The target is a putative molybdopterin synthase from Archaea, possibly just one domain of the protein. Its binding site combines a helical surface with neighbouring loops and strands, and offers a mix of aromatic and charged side chains.

Target sequence: MIDVTEADFSIEDVVEKAKSEDVGAIVTFLGTVRNDGIKSMELEAYREAAISELERIRDEAIEKFHLKSVDIIHRVGSLSVGDNIVLIVCAAGHRKEAFEGCSYIIEELKVRSPIWKQEIKPDGYRWVGSD

The starting design was an 80-residue minibinder: NEAKLKRKMLLFVENAKTYMRKLLRIWRNEGYSFKEIEAKLTAIIIEKVNKYVKNPKLKKEAFERLDKFLKELIEEAKKQ

The two are predicted to dock like this:
């Protein structure tokens, strides 16, 4: 499943759906909002372009690392410290491919995703962050 | 304070350039013409500058910097 959405996601539900008889490893990456001196984070995406690019990243990872399935869910909207931002679930026959595929997706997502991020300081000061 | 606002605007401009590069690449891969991409990126510049740059003098400068960058970005992409 590839989605860009305001809605939170169930890690458990996504992981359970990735299980199958030929899957021996599932690697999960969960990105969350850290308290790096911020109150909250606002994320915006050009949704159709973001989904299209995440689908390309998924297809590349599946081909390069022989993954069985990949789920990528990226949130947008107003997120507070501790909130989920992004879930990546990589299922593979063995753990090496699952880890390598997940790492590839994380790095490509950072470089390629058209997601605009603004950090909100406790005093209301808005900061446009990279990454 | 004025210097701090200027630095904030300049960081916004650099982040906007990165965002525009990503969208250009994606839309070129989707088959949009350079004319269509330029129109789409122009709309984004207007939206983002109006939303994030409030000081009128710095807003004008941000528009000028990003318009110049867009023209350069499209010209460079046409050579590839």
């Amino acid at each position: 499943m590839i989605d860009v959405t305001e809605a939170d996601f169930s890690i458990e539900d996504v992981v359970e759906k990735a299980k199958s008889e030929d899957v021996g490893a599932i690697v999960t990456f969960l990105g969350t909002v850290r308290n790096d001196g911020i109150k909250s984070m606002e994320l915006e995406a050009y949704r159709e372009a973001a989904i299209s690019e995440l689908e390309r990243i998924r297809d590349e990872a599946i081909e390069k690392f022989h993954l069985k399935s990949v789920d990528i869910i990226h949130r947008v909207g107003s997120l507070s410290v501790g909130d989920n931002i992004v879930l990546i679930v990589c299922a593979a026959g063995h753990r090496k491919e699952a880890f390598e595929g997940c790492s590839y997706i994380i790095e490509e997502l950072k470089v390629r995703s058209p997601i605009w991020k603004q950090e909100i300081k406790p005093d209301g000061y808005r900061w446009v962050g990279s990454d | 304070n004025e210097a701090k606002l200027k630095r904030k605007m300049l960081l916004f401009v650099e982040n906007a350039k990165t965002y525009m590069r990503k969208l250009l690449r994606i839309w070129r891969n989707e088959g949009y013409s350079f004319k269509e991409i330029e129109a789409k990126l122009t709309a984004i510049i207007i939206e983002k500058v109006n939303k994030y740059v409030k000081n009128p003098k710095l807003k004008k400068e941000a528009f000028e910097r990003l318009d110049k960058f867009l023209k350069e970005l499209i010209e460079e992409a046409k050579k590839q």

In that design, helix 1 laid Phe12, Ala16, Tyr19, Leu23 and Ile26 along a stretch of the target running from Trp116 past Pro114 and Tyr46 to Ala49. Helix 2 brought Lys48, Lys51 and Tyr52 up to the target's Glu44. All structures and effects described here were computed by a predictive model, and none was measured.

The first trial paired K8E with I44V, and the design ranked better than the start. On helix 1, Lys8 had rested against the target's Tyr125, whereas Glu8 only grazed its Trp127. On helix 2, the smaller Val44 kept the contact with target Tyr46. Binder Lys22 also lost its contacts with target Lys110, Val111 and Arg112. These changes offer no clear reason for the gain, and neither swap can be credited alone. Both were carried forward.

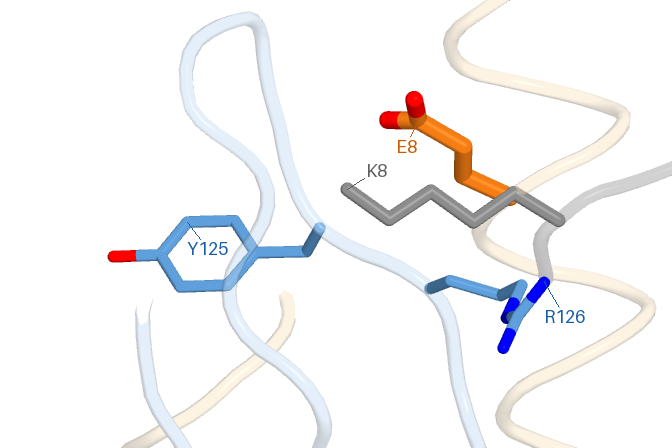
K8E near target Tyr125 and Arg126, with the old side chain in gray, the new one in orange and target residues in blue. These views use one predicted model apiece and draw its polar contacts as dashes; the text counts only contacts that most of the models share.

With Y19F and L23A together, the design was far less likely to bind, by the model. Binder Tyr19 had nestled among target Tyr46, Pro114, Ile115 and Trp116, while Leu23, one helical turn along, shared Tyr46 and Pro114. The variant could not be placed reliably on the target. Losing the hydroxyl, most of the leucine side chain, or both could have been responsible.

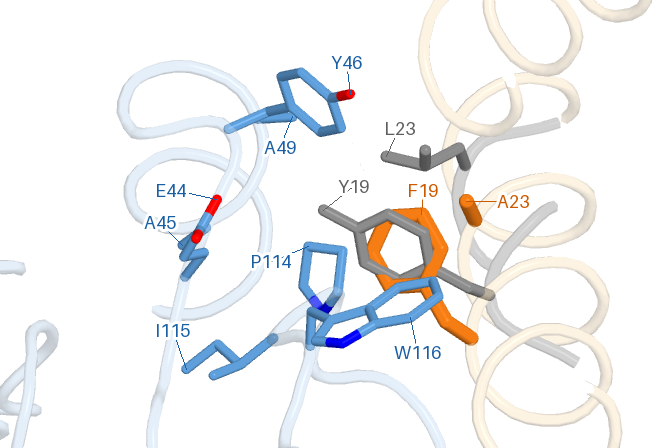
Y19F and L23A beside target Tyr46, Pro114, Ile115 and Trp116.

The predicted effect of K22Q, on helix 1, was negative. Lys22 had hydrogen-bonded to the backbone of target Ser113. Glutamine kept that bond, added another to the backbone of target Val111 and lay against Arg112 and Pro114, so extra contacts did not mean a better design. Backbone carbonyls at the end of a target helix may prefer a positive charge to a neutral amide. Lysine stayed.

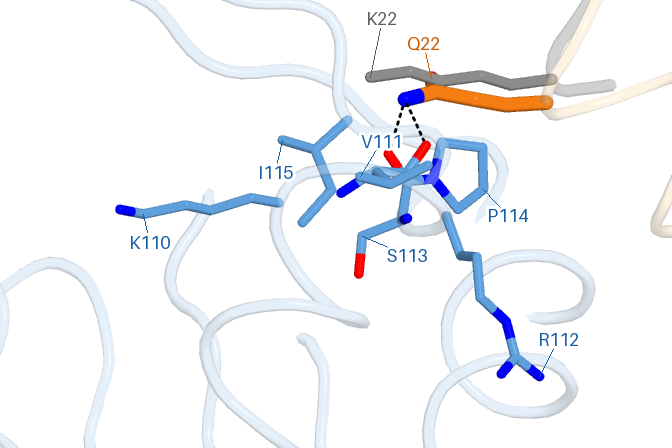
K22Q and the target stretch from Lys110 to Ile115.

A16Y was expected to give a much weaker binder. Both alanine and tyrosine touched target Trp116 from helix 1, but with tyrosine present, binder Tyr19 and Leu23 lost contact with target Tyr46. A plausible reading is that the bulky ring wedged the helix out of position, where a methyl group had let it sit close. Ala16 was retained.

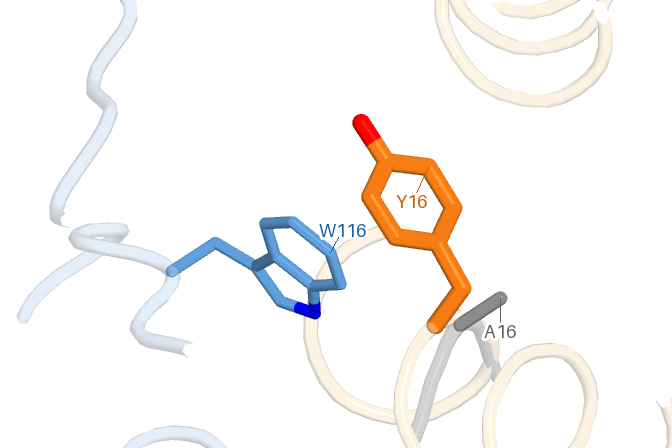
A16Y next to target Trp116.

L23I ranked worse than the best design so far. Leucine had reached both Tyr46 and Pro114 on the target, while isoleucine reached only Pro114. Binder Tyr19 also came away from Tyr46, although Trp27 picked it up. Since the two side chains are isomers, shape is the likely issue: isoleucine branches next to the backbone and puts less bulk at its tip. The swap was dropped.

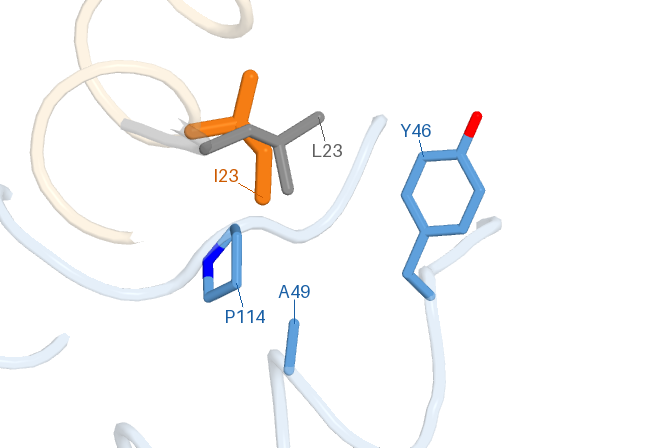
L23I with target Tyr46, Ala49 and Pro114.

At the same position, L23R had a strongly negative predicted effect and was not kept. No dependable bound arrangement emerged, so the arginine's contacts are unknown. Leucine had been lying on the rings of target Tyr46 and Pro114, and a long, charged side chain would presumably be costly to bury there.

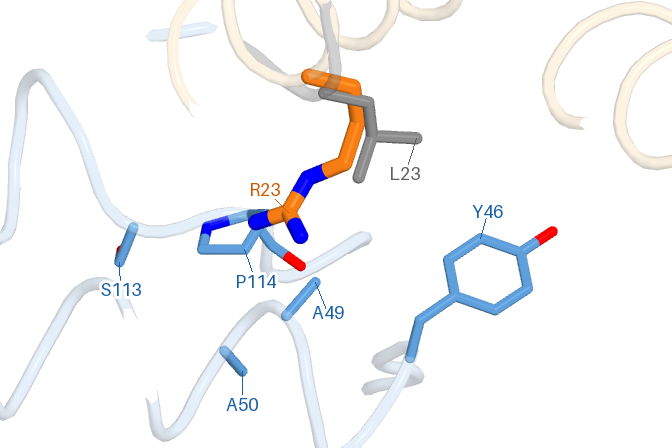
L23R laid onto the earlier design's pose, near target Tyr46, Ala49 and Pro114.

The next trial combined V44I and Y52L on helix 2, and the result ranked far worse. The restored Ile44 made no consistent contact, where valine had touched target Tyr46. Leu52 still met target Trp116 and Gln118 and also reached Tyr125 and Trp127, but lacked tyrosine's hydrogen bond to target Glu44. Binder Tyr19 and Leu23 lost Tyr46 as well, which suggests that the interface had shifted. The blame cannot be divided between the swaps, and neither was kept.

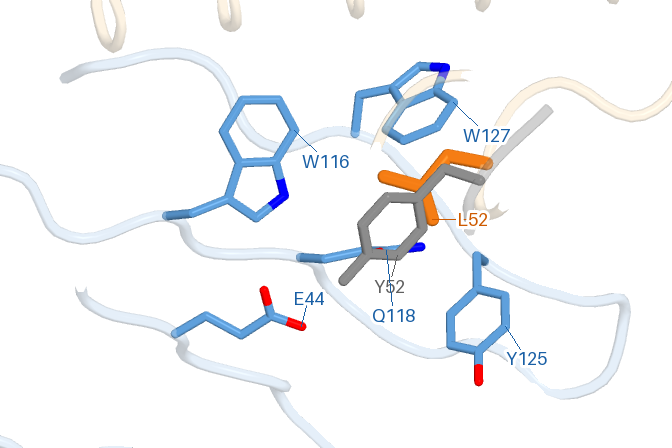
Y52L among target Glu44, Trp116, Gln118, Tyr125 and Trp127.

Y52F alone left the ranking about the same. Phenylalanine gave up the hydrogen bond to target Glu44 while preserving the ring's contacts with Trp116 and Gln118. The hydroxyl therefore seemed dispensable, and its loss was unlikely to explain the previous trial by itself. With nothing gained, the binder kept Tyr52.

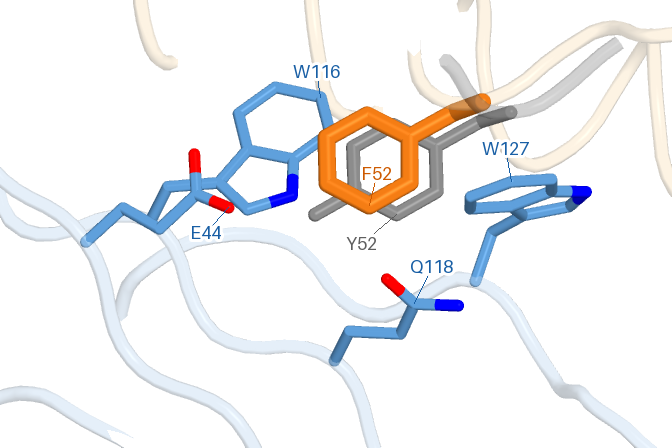
Y52F beside target Glu44, Trp116 and Gln118.

By the model, I26V made the design more likely to bind. Valine met the same target residues as isoleucine: Ala49, Glu53 and Pro114. The differences lay elsewhere on helix 1, where Asn15 gained a hydrogen bond to the backbone of target Lys117, and Lys22 bonded to the backbone of target Lys110 and touched Val111. Trimming one carbon may have let the helix settle more comfortably. Val26 joined Glu8 and Val44 in the best design so far.

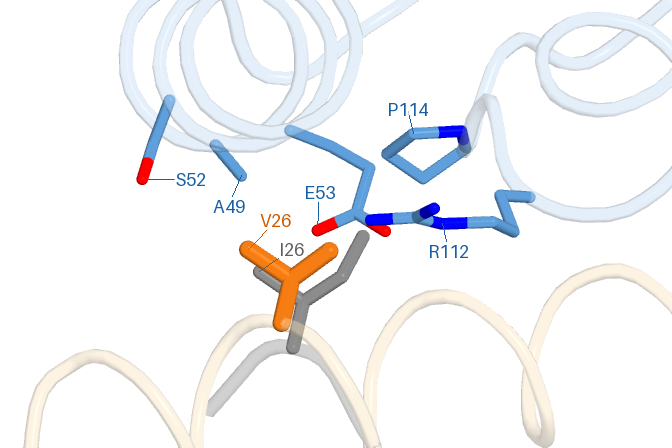
I26V facing target Ala49, Glu53 and Pro114.

Together, M9H and N29G had an essentially neutral predicted effect. Early in helix 1, Met9 had leaned on target Val128, which histidine only brushed. At the other end, Gly29 lost asparagine's packing against target Arg56 but kept the hydrogen bond to it, which came from the binder's backbone and needed no side chain. Neither original side chain appeared essential, though opposing effects could have cancelled. The pair was not adopted.

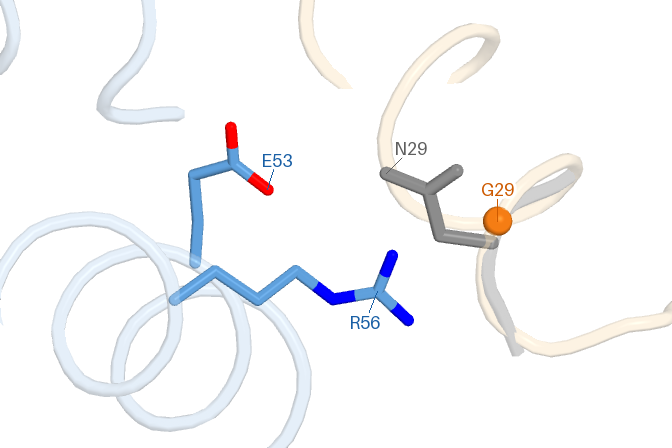
N29G near target Glu53 and Arg56.

The L23V variant was expected to be a weaker binder. Like isoleucine, valine held on to target Pro114 and lost Tyr46. Binder Lys22 also lost its contacts with target Ser113 and Pro114, and a new salt bridge from binder Lys4 to target Asp123 evidently did not compensate. This supported the idea that the position needs leucine's reach and shape, and Leu23 remained.

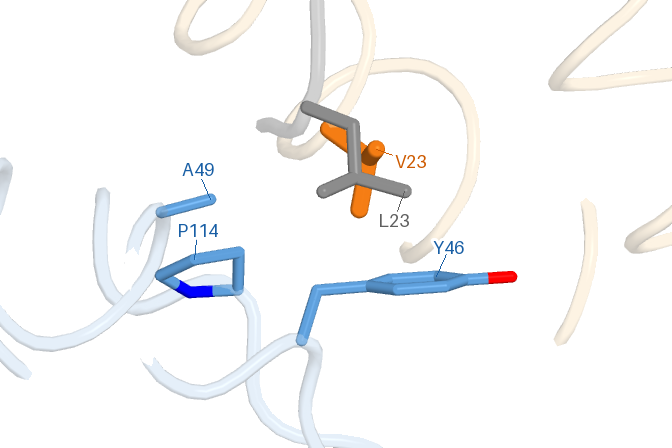
L23V with target Tyr46, Ala49 and Pro114.

K4M with Y19W, both on helix 1, ranked far worse. Lys4 had touched target Tyr125, while methionine found no lasting partner. Trp19 still met target Tyr46, Pro114 and Trp116, and even hydrogen-bonded to the Pro114 backbone, but no longer touched Ile115. The larger ring may have fitted poorly, although its effect was not separated from that of K4M. Both swaps were discarded.

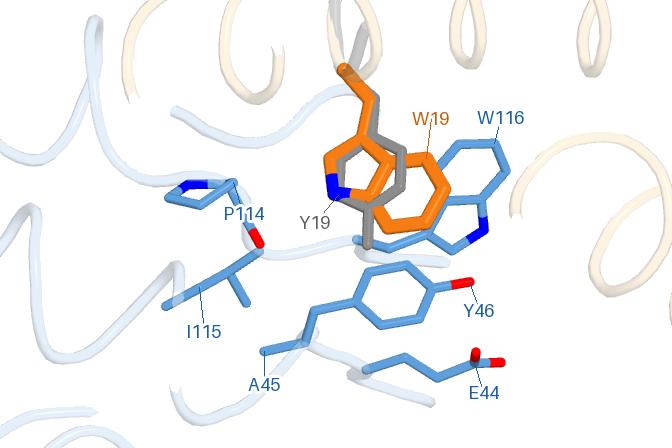
Y19W among target Tyr46, Pro114, Ile115 and Trp116.

After E8V, the design was about as likely to bind as before, by the model. In the best design so far, Glu8 lay against target Tyr125 and hydrogen-bonded to it. Valine merely skimmed target Arg126, while binder Leu11 gained a contact with target Trp127. This edge of the interface seemed tolerant of quite different chemistry, and Glu8 stayed.

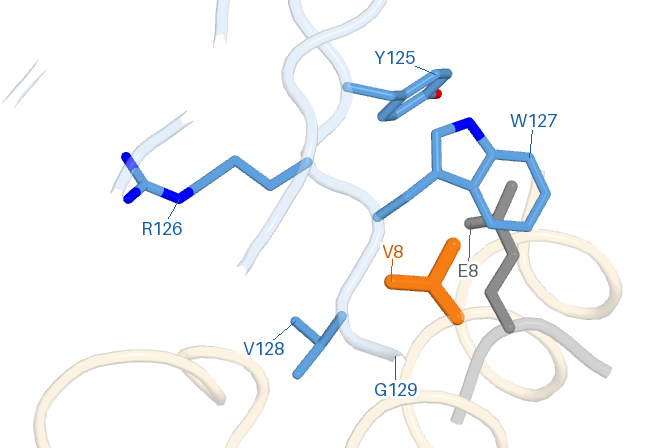
E8V alongside the target stretch from Tyr125 to Gly129.

For E30M, the predicted effect was positive. Glu30, at the far end of helix 1, had hydrogen-bonded to target Ser52. Methionine instead lay across target Glu48, Ala49 and Ser52, and binder Trp27 gained a contact with Ala49, although Asn15 lost its links to target Trp116 and Lys117. A flexible nonpolar chain probably covered this helical surface better, and removing a negative charge near the target's glutamates may also have helped. Met30 was carried forward.

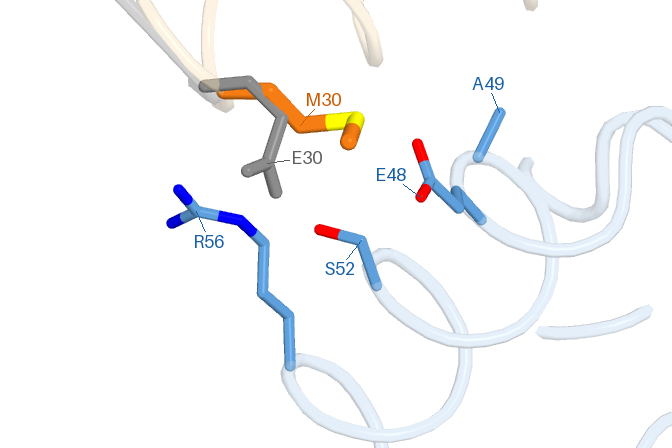
E30M beside target Glu48, Ala49, Ser52 and Arg56.

Combining F12Y and Y19R was expected to make a far weaker binder. Tyr12 touched target Trp127 in place of Trp116. Arg19 met both of those tryptophans but abandoned target Tyr46, Pro114 and Ile115. Binder Leu23 moved from target Pro114 to Trp116, and the salt bridge between binder Arg25 and target Glu53 disappeared. Helix 1 appeared to have slid along the site, through either swap or both, and neither was retained.

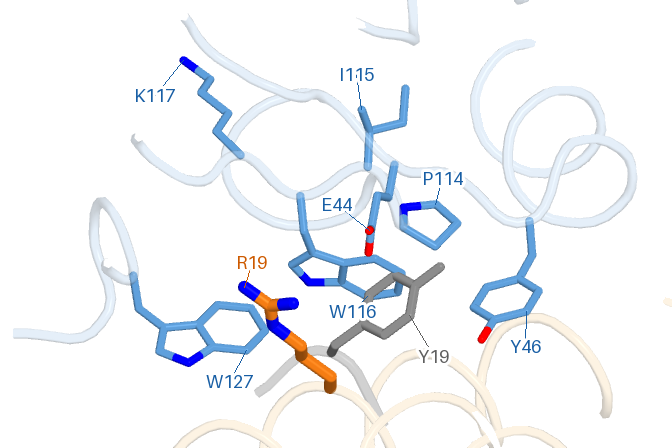
Y19R with target Tyr46, Pro114, Ile115, Trp116 and Trp127.

Y19D plus K48A left the design much less likely to bind, by the model, and the pair was dropped. The prediction gave no trustworthy placement for this variant. One swap replaced the ring seated between target Tyr46 and Trp116 with a short acid. The other removed a helix 2 lysine that had formed a salt bridge with target Glu44 and rested on Trp116. Either loss could plausibly have mattered.

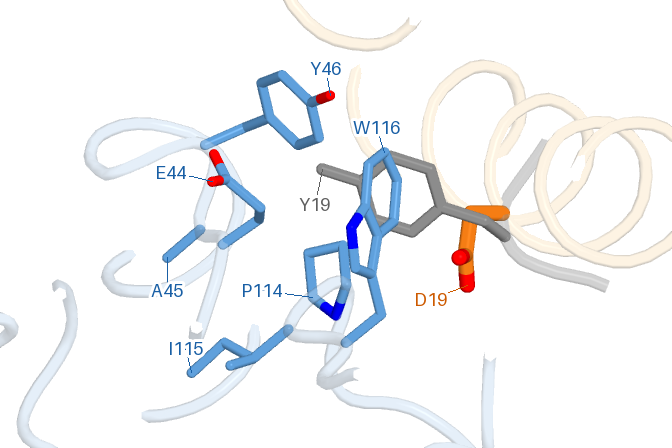
Y19D near target Glu44, Tyr46, Pro114 and Trp116.

K51H, on helix 2, ranked about level with the best design so far. Lysine's salt bridge to target Glu44 gave way to a hydrogen bond and packing between histidine and target Arg126. Binder Tyr52 also lost its bond to Glu44. The new contacts may have offset the old, or binder Lys48 may have been partner enough for that acid. Lys51 was left in place.

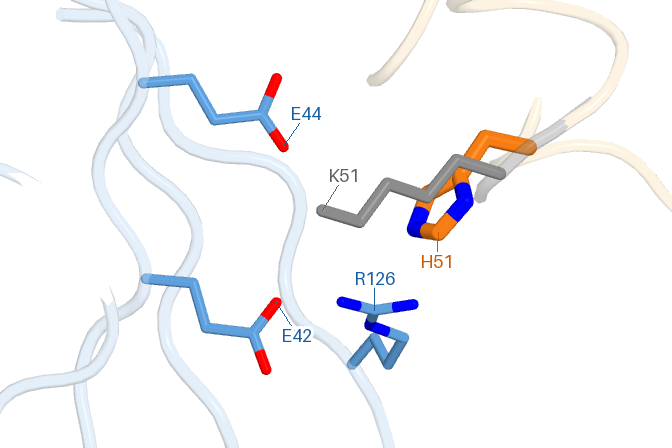
K51H with target Glu42, Glu44 and Arg126.

On its own, Y19F had no appreciable predicted effect, so tyrosine stayed. Phenylalanine kept the same contacts with target Tyr46, Pro114, Ile115 and Trp116, suggesting that the ring mattered much more than the hydroxyl. That also pointed to L23A as the likely cause of the large drop when the two were paired, although the binder had since changed at other positions.

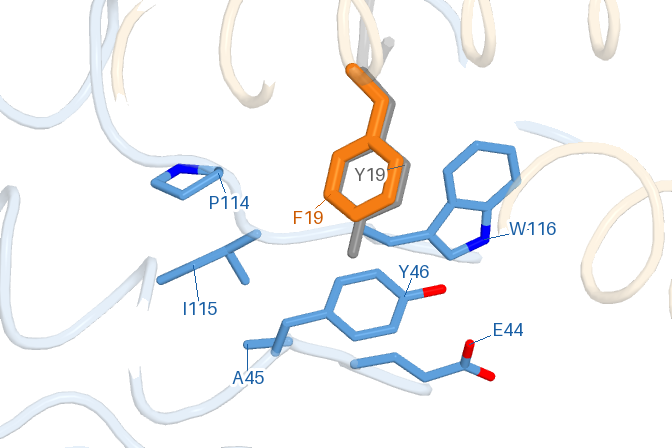
Y19F among target Tyr46, Pro114, Ile115 and Trp116.

The best design overall carried K8E, I44V, I26V and E30M. It ranked far better than the start, and its interface was predicted with confidence.

Its sequence: NEAKLKREMLLFVENAKTYMRKLLRVWRNMGYSFKEIEAKLTAVIIEKVNKYVKNPKLKKEAFERLDKFLKELIEEAKKQ

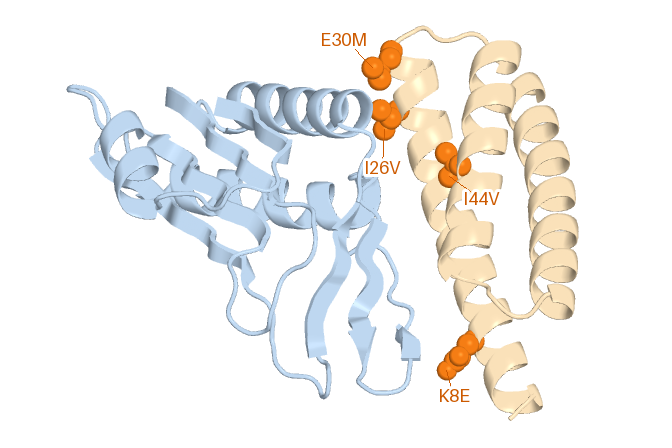
The whole final complex, with the target in pale blue, the binder in pale orange and the side chains that differ from the start as orange spheres.

Against this target, the predictions favored a closely fitted nonpolar face over the target's Tyr46, Pro114 and Trp116. On the binder, that meant tyrosine or phenylalanine at position 19, leucine at 23 and a small alanine at 16, with Phe12 alongside. Further along helix 1, they preferred valine to isoleucine at 26 and methionine to glutamate at 30. Lysine did better than glutamine at 22, facing the target's backbone. On helix 2, either tyrosine or phenylalanine served at 52, while Val44 touched target Tyr46 and Lys48 paired with target Glu44, though those two positions were never changed alone. Binder positions 8, 9, 29 and 51 tolerated the alternatives tried.

The predictions most clearly disfavored a bulky ring at binder position 16 and a beta-branched side chain or arginine at 23, and probably alanine there too. Tryptophan or a charged residue at 19 and leucine at 52 also looked best avoided, with the caution that each was seen only alongside a second swap.